The starting design is an antibody Fv set against a largely helical face of a YxiE-like universal stress protein from Ascidiacea. Every structure and binding effect described here is computed, not measured.

Target sequence: MKVLVAVDPSNIAEGAFDWYIKNVHQPDNEIVVCHQAEQPKLPTLGHGGAFPAEEIARIMTEHNKTLADLENQYTMKSKQAKKSKVVVETTEGKPGQAIVKLAEKSQVDLIVMGTRGQGAIRRTILGSVSDYVLHHTKIPVLICHG

Starting design: VH: EVQLQESGAELMKPGASVKISCKATGYTSRLYSLEWIKQRPGHSLEWIGEIYLKLGVAYYNEKVKGKVTFTADASSNTAYMQLSSLTSEDSAVYYCARGKYPFAYWGQGTTLTVSS VL: DIELTQSPATLSVTPGDSVSLSCRASQSEENSFHWYQQKSHESPRLLIKYALNLESGIPSRFSGSGSGTDFTLSINSVETEDFGVYFCQQRDRNRITFGGGTKLDIK

Here is the predicted structure of the unmutated complex.
């Protein structure tokens, strides 16, 4: 079975990964651990001025550091699986769309994700990413509560 | 998958300028940089700097201040590095690499020879 | 500024020997520490990412260890295809730094 596990820096995402490993994972399963980040918001140019290249570089460096830390975390955690791949990238579009696209391209049999991600509104049962994925694919989706 | 194809070897005279290219395929994010790395014969790898292809934003190692200029053509996913006022110290292999850590994707290298 | 000091500069071994290559960083940044191999006339190849994690397709005789400022690349039972130069890499804020390299030569 091929499984995509969608993650982010949140404890909920880590709990979903851990729950999959403990309760669902089989030795011959192949896993794709996926994070599809939104592009960081760049400052717009004000009247009469150009935006400093240094500040754009700083924003991009911090964004890329966050992705590198996440990739390291799940590269280490996914050693528990014989066949694993970690895909951490920034999407041109929305994260949910990118997750569904990767899941379909990779021909996964199951998508695993948490109920909420980083920055989700606590009043909602599902975050916007998990809600989108659930409604935009025929692939079975396993939602783990935090 | 990312593939990086660099321009061919260059033989140049001192004082000239040269422009080396790196074309990326499979590289779709505006937030990943292309990194430039210099390696002189018998020396280590030296990071020159980076450019964000889609943004055109360049960032340089202070050691190459005034020597190097990065440009990009976002529509063709091609980055360019221009070296000016060439000396024998510029004779090296120049690599491009994708800036998402770590560097899993490298170009084949462009050999620059500056001879008197 | 991060400075990476690799030692030894050259290591001469016979195939079958086990070896360790050292890299010392001036600052502790293990999440941005990597090892590369470069064979003659080739581009560098990623071996170990994030100090400890073997890149896909790299033989299991390679391993990374260390934390803080001291990192080690180990090769258990060197094979003839392993000869070449090994570089460590780390990022310091906005800068990327490579070590001086360790040349692994046949004895």
């Amino acid at each position: 079975m091929k499984v995509l596990v969608a993650v982010d820096p949140s404890n909920i995402a880590e709990g979903a990964f851990d729950w999959y490993i403990k309760n669902v994972h089989q030795p011959d399963n192949e896993i794709v651990v996926c994070h599809q980040a939104e592009q960081p918001k760049l400052p717009t140019l004000g009247h009469g001025g150009a935006f400093p290249a240094e500040e754009i570089a700083r924003i991009m460096t911090e964004h890329n550091k966050t992705l590198a830390d996440l990739e390291n975390q799940y590269t280490m955690k996914s050693k528990q699986a014989k066949k694993s791949k970690v895909v951490v990238e920034t999407t041109e579009g929305k994260p949910g769309q990118a997750i569904v696209k990767l899941a379909e391209k990779s021909q996964v049999d199951l998508i695993v994700m948490g109920t909420r991600g980083q920055g989700a509104i606590r009043r909602t049962i599902l975050g916007s990413v998990s809600d989108y994925v659930l409604h935009h694919t025929k692939i079975p989706v396993l939602i783990c509560h935090g | 998958e990312v593939q990086l194809q660099e321009s061919g070897a260059e033989l140049m005279k001192p004082g000239a300028s040269v422009k080396i290219s790196c074309k990326a395929t499979g590289y779709t994010s505006r937030l990943y940089s292309l990194e430039w790395i210099k390696q002189r014969p018998g020396h280590s790898l030296e990071w020159i700097g980076e450019i964000y292809l889609k943004l055109g934003v360049a960032y340089y190692n202070e050691k190459v201040k005034g020597k190097v200029t990065f440009t990009a053509d976002a529509s063709s996913n091609t980055a360019y590095m221009q070296l000016s006022s060439l000396t024998s110290e510029d004779s090296a292999v120049y690599y491009c690499a994708r800036g998402k850590y770590p560097f899993a994707y490298w170009g084949q290298g462009t050999t620059l020879t500056v001879s008197s | 500024d991060i400075e990476l000091t690799q030692s030894p500069a050259t290591l001469s071994v016979t195939p079958g020997d086990s070896v360790s290559l050292s890299c010392r960083a001036s600052q502790s940044e293990e999440n941005s520490f990597h090892w590369y191999q470069q064979k003659s006339h080739e581009s560098p190849r990623l071996l170990i990412k994030y100090a400890l994690n073997l890149e896909s397709g790299i033989p299991s005789r390679f391993s990374g260890s260390g934390s803080g400022t001291d990192f080690t690349l180990s090769i258990n039972s060197v094979e003839t295809e392993d000869f070449g130069v090994y570089f460590c890499q780390q990022r310091d804020r906005n800068r990327i730094t490579f070590g001086g390299g360790t040349k692994l030569d046949i004895k």

Binder residues are marked HC (heavy chain) or LC (light chain), and numbering is sequential along each chain. HC L31 rests against target Q39, P40, M60 and T90, while CDR-H2 covers target L42 and the helix from A53 to M60. HC K100 hydrogen-bonds to the backbone of target V88, and the light chain follows the helix from target T61 to K79. Each trial is compared with the baseline, the best design so far.

Q: HC R30, in CDR-H1, only grazes target Q39 and E92. What does HC R30F do?

A: Predicted binding is about the same, so the baseline stays. The pose shifts and the phenylalanine lies against target L42, but this hydrophobic contact brings no net gain.

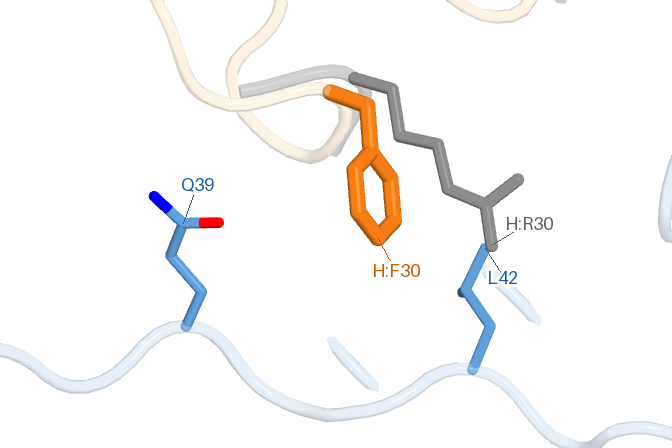
HC R30F near target Q39 and L42, with the old binder laid onto the new pose, the old side chain gray, the new one orange and target residues blue. Each close-up shows one of several predicted models, with close polar atoms joined by dashes; a bond that most other predictions lack is treated as absent in the text.

Q: HC L31 lies against target Q39, P40, M60 and T90, HC Y32 meets target E89 and the T90 backbone, and HC P102 in CDR-H3 has no steady contact. How does HC L31F/Y32N/P102Y fare?

A: It is a far better predicted binder and becomes the baseline. HC F31 covers the same patch, HC N32 gives up the tyrosine's contacts, and HC Y102 hydrogen-bonds to target E71. HC K100 and Y101 settle against the helix, while light-chain hydrogen bonds from LC N31 to target N72 and from LC N53 to target K79 disappear. Fuller packing and a better anchored CDR-H3 may both help, but no single mutation can take the credit.

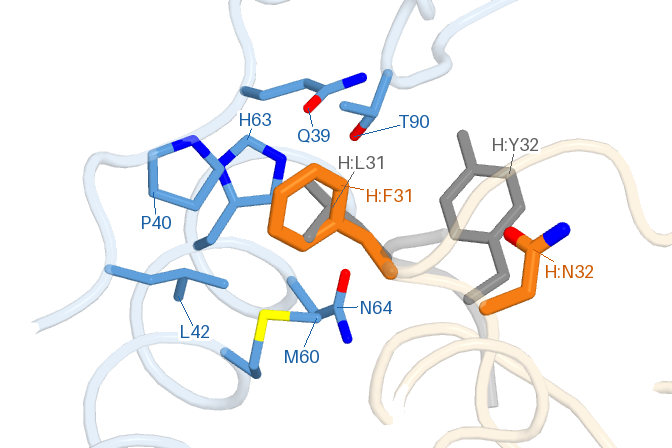
HC L31F/Y32N with target Q39, P40, L42, M60, H63, N64 and T90.

Q: HC L55 touches target L42 and M60, HC Y101 touches target K65, and LC N53 hydrogen-bonds to target N72 while contacting T75 and M76. What follows from HC L55E/HC Y101F/LC N53L?

A: The calculation strongly disfavors the set, and it is dropped. No reliable pose emerges. Putting a carboxylate beside leucine and methionine could be costly, though the other mutations may matter as much.

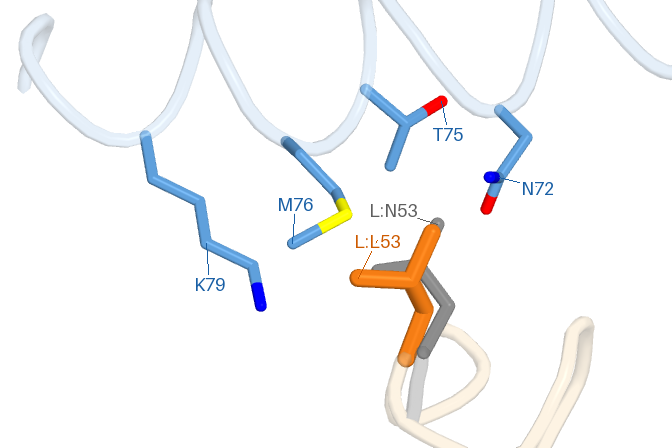
LC N53L, laid onto the earlier pose, with target N72, T75, M76 and K79.

Q: HC A58, in CDR-H2, just brushes target A53. What is the effect of HC A58G?

A: The calculation is indifferent, and alanine stays. Glycine makes no lasting contact, and new packing of LC R93 against target E62 and K65 yields no clear advantage.

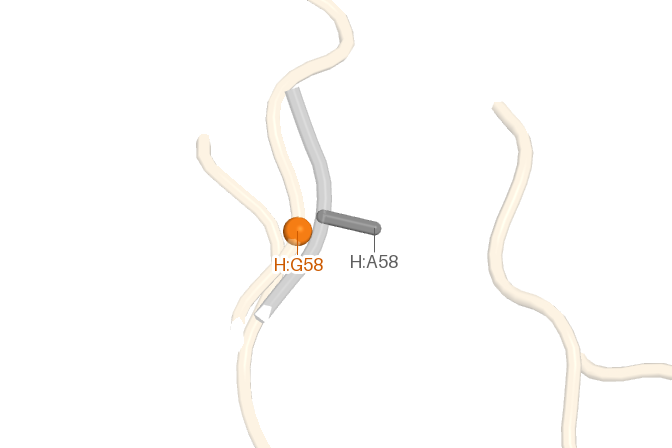
HC A58G, with no target residue close enough to draw.

Q: HC T28 skims target E92, HC Y52 rests on target M60, and HC Y101 lies against target K65. What happens with HC T28S/Y52V/Y101I?

A: This is a far poorer predicted binder and is set aside. It cannot be placed on the target with confidence. Smaller, branched side chains may fail to replace the tyrosines' broad surfaces, but their separate effects are unknown.

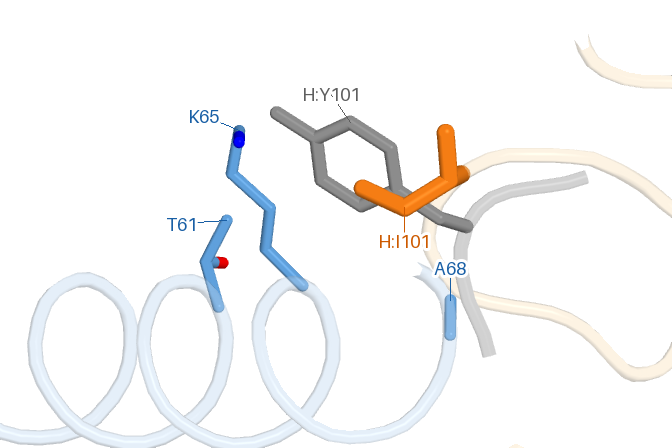
HC Y101I, laid onto the earlier pose, with target T61, K65 and A68.

Q: HC S29, in CDR-H1, lightly touches target T90 and E92. How does HC S29T compare?

A: It is predicted to weaken binding, so serine stays. Threonine only grazes target E92. Farther away, HC K100 loses its contact with target A68 and its salt bridge to E71, and LC Y50 loses a hydrogen bond to target D69. The added methyl group may nudge how the binder sits.

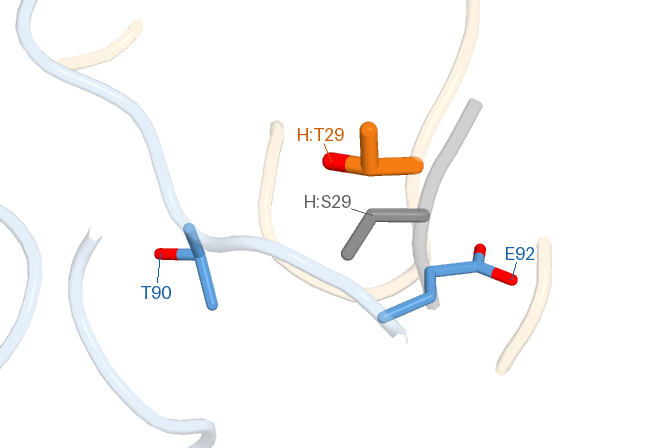
HC S29T with target T90 and E92.

Q: LC N31, in CDR-L1, has no steady target contact in the baseline. What comes of LC N31T?

A: The calculation favors it, and it joins the baseline. Threonine makes no steady contact either, but HC Y52 gains a hydrogen bond to target N64, HC V57 meets target A57, and LC L52 meets target M76. LC N94 loses its packing against target T61. The benefit appears indirect.

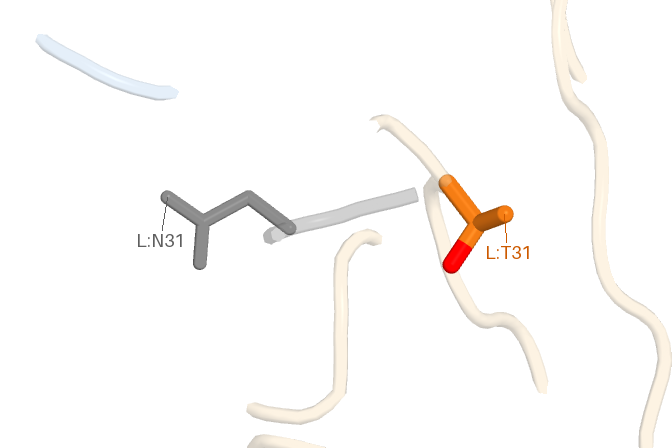
LC N31T, with the old binder laid onto the new pose and no target residue close enough to draw.

Q: HC F31 covers target Q39, P40, M60 and T90, HC L53 has no lasting contact, and LC N94 hydrogen-bonds to target T61. What does HC F31S/HC L53I/LC N94L do?

A: It gives a poorer predicted binder and is not kept. HC S31 hydrogen-bonds to target T90 and, through its backbone, to N64. HC I53 stays out of contact, and LC L94 lies against target A57, R58 and T61. CDR-H2 loses contacts with target A57, M60 and N64. The new interactions may not repay the lost aromatic packing, though the trial cannot separate the mutations.

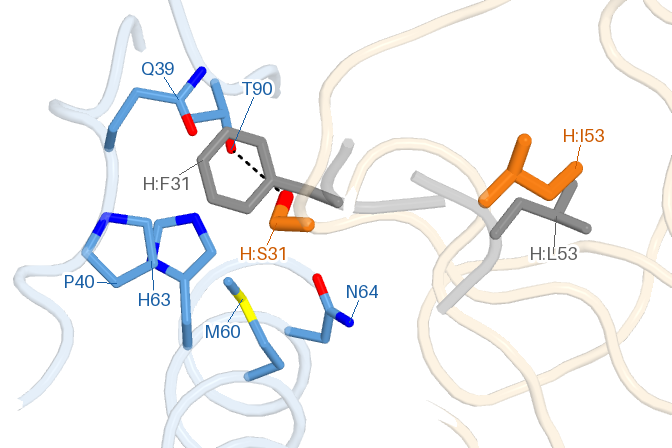
HC F31S/L53I with target Q39, P40, M60, H63, N64 and T90.

Q: LC R91, in CDR-L3, has no stable contact with the target. How does LC R91I fare?

A: It is disfavored by the calculation, and arginine remains. Isoleucine brushes target T61 and LC N94 regains packing there, but HC Y52, L55 and V57 lose contacts with target N64, M60 and A57, respectively. The arginine may help position the neighboring loops.

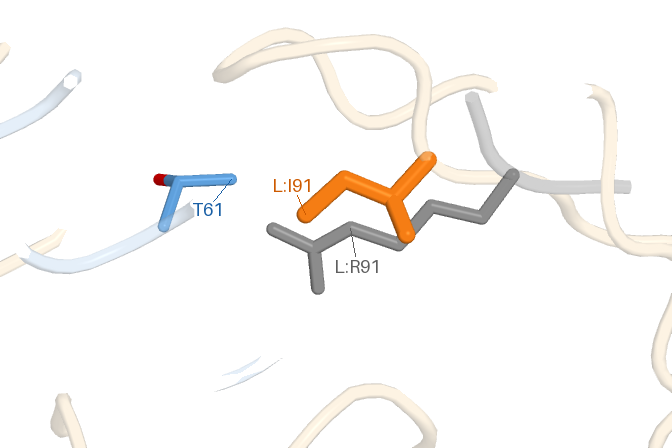
LC R91I with target T61.

Q: Next door, LC D92 also lacks a steady target contact. What follows from the charge reversal LC D92K?

A: Binding is predicted to weaken, so the baseline holds. Lysine finds no target partner, while HC Y52 loses its hydrogen bond to target N64, LC L52 leaves target M76, and LC R93 leaves target T61. A positive charge between LC R91 and R93 might unsettle the loop.

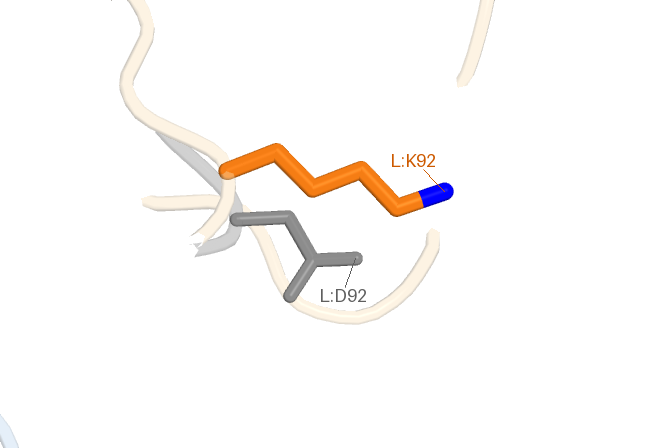
LC D92K, with no target residue close enough to draw.

Q: What about LC R91K, which keeps the charge at a position with no steady target contact?

A: It is a far poorer predicted binder and is discarded. Lysine does not engage the target, and packing is lost between HC L55 and target M60, HC V57 and target A57, and LC R93 and target T61. Since isoleucine is also disfavored, arginine's shape or hydrogen bonding may matter beyond its charge. The contacts do not explain why lysine fares worse than isoleucine.

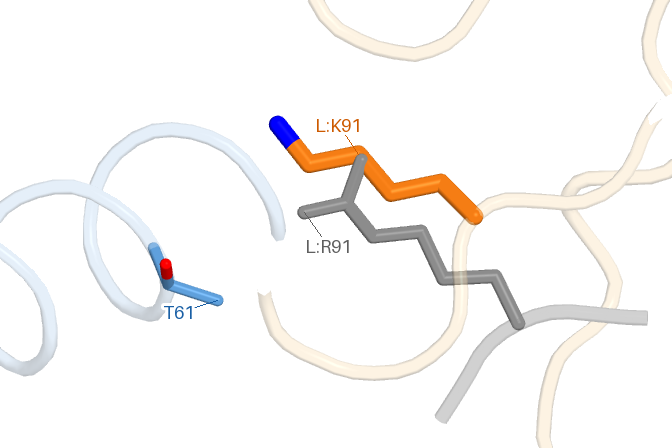
LC R91K with target T61.

Q: HC K100, in CDR-H3, forms a salt bridge with target E71 and hydrogen-bonds to the V88 backbone. What does HC K100R change?

A: It is predicted to strengthen binding and is carried forward. Arginine keeps both interactions and also lies against target N64 and L67. Its longer reach and flat guanidinium group probably let it cover more of the helix while still serving its polar partners.

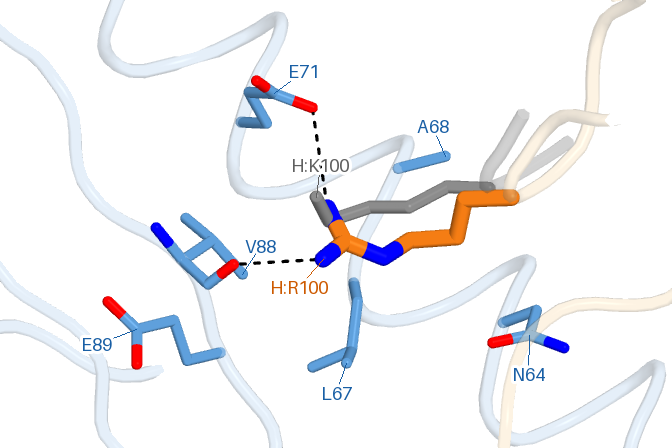
HC K100R with target N64, L67, A68, E71, V88 and E89.

Q: HC Y102 hydrogen-bonds to target E71. How does HC Y102I compare?

A: The calculation strongly disfavors it, so tyrosine stays. Isoleucine has no hydroxyl and makes no steady contact. LC R93 also loses its salt bridge to target E62 and its packing against K65, although that removes a close pairing of like charges. With proline also making no steady contact here, tyrosine's reach and hydroxyl seem important.

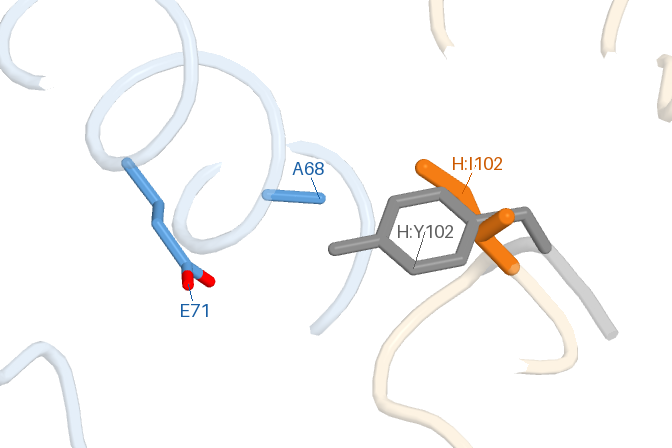
HC Y102I with target A68 and E71.

Q: HC F31 rests on target Q39, P40, M60 and T90, and its backbone hydrogen-bonds to target N64. What happens with HC F31A?

A: Predicted binding weakens greatly, and phenylalanine is retained. Alanine holds none of these contacts, the pose shifts, and HC V57 leaves target F51 and A57. Leucine and phenylalanine cover this patch where serine and alanine do not, suggesting that it needs hydrophobic bulk.

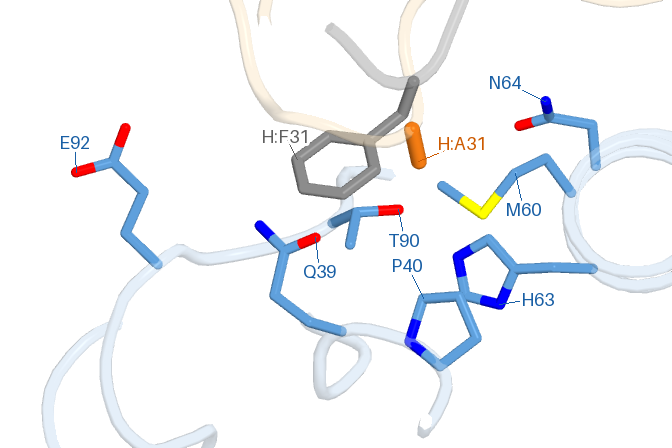
HC F31A with target Q39, P40, M60, H63, N64, T90 and E92.

Q: LC Y50, in CDR-L2, lies against target A68, D69 and N72 and hydrogen-bonds to the side chain and backbone of D69. What is the effect of LC Y50L?

A: The variant is a poorer predicted binder and is not adopted. Leucine only skims target D69 and N72. HC Y101 and LC R91 gain contact with target T61, but heavy-chain contacts with target Q39, A57 and A68 are lost. This partly polar surface probably suits a ring bearing a hydroxyl better than an aliphatic side chain.

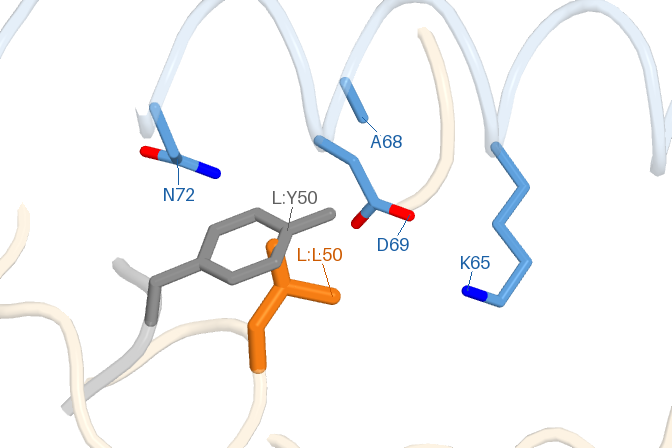
LC Y50L with target K65, A68, D69 and N72.

Q: HC Y52 touches target M60 and hydrogen-bonds to N64, HC Y59 meets target E54 and A57, and HC Y101 meets target K65 and A68. What comes of HC Y52D/Y59K/Y101F?

A: The set is strongly disfavored by the calculation, and the baseline stands. There is no trustworthy pose to inspect. Exchanging CDR-H2 rings for charges may spoil packing along the helix, but the hydroxyl lost from HC Y101 could also contribute.

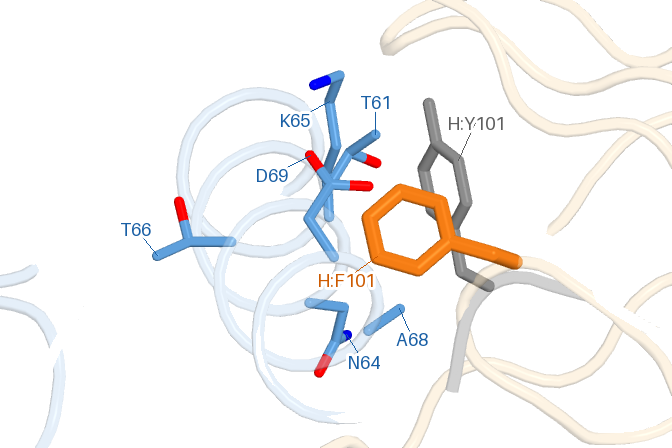
HC Y101F, laid onto the earlier pose, with target T61, N64, K65, T66, A68 and D69.

The best design overall carries HC L31F/Y32N/K100R/P102Y and LC N31T. It is a far better predicted binder than the start, and its interface is modelled with confidence.

Final design: VH: EVQLQESGAELMKPGASVKISCKATGYTSRFNSLEWIKQRPGHSLEWIGEIYLKLGVAYYNEKVKGKVTFTADASSNTAYMQLSSLTSEDSAVYYCARGRYYFAYWGQGTTLTVSS VL: DIELTQSPATLSVTPGDSVSLSCRASQSEETSFHWYQQKSHESPRLLIKYALNLESGIPSRFSGSGSGTDFTLSINSVETEDFGVYFCQQRDRNRITFGGGTKLDIK

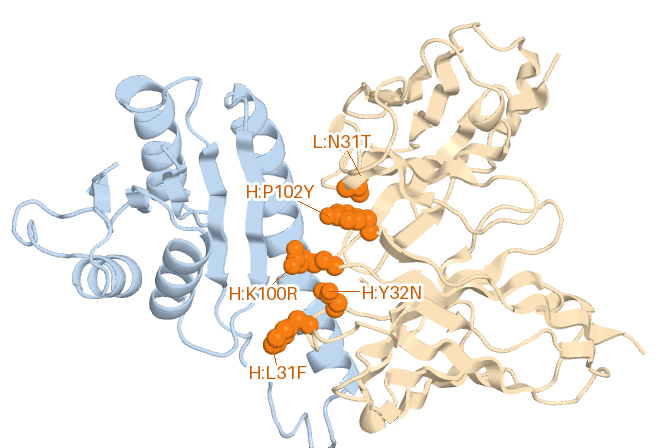
The whole final complex, with the target pale blue, the binder pale orange and the side chains that differ from the start as orange spheres.

Against this target, the predictions favor a large hydrophobic side chain at HC 31, with phenylalanine covering target Q39, P40, M60 and T90. Around target E71, they favor arginine at HC 100 for a salt bridge with added packing, and tyrosine at HC 102 for a hydrogen bond. Tyrosine also suits LC 50, opposite target D69. Away from direct contact, they prefer LC T31, R91 and D92, along with HC S29 at the rim, perhaps for how these seat the loops.

They argue against shrinking HC 31, putting aliphatic residues at HC 102 or LC 50, and assuming that a conservative mutation outside the contact surface is harmless. HC Y52, L55, Y59 and Y101 line the target's helix and are sensibly kept, although they are changed only in combinations, so the need for each remains uncertain.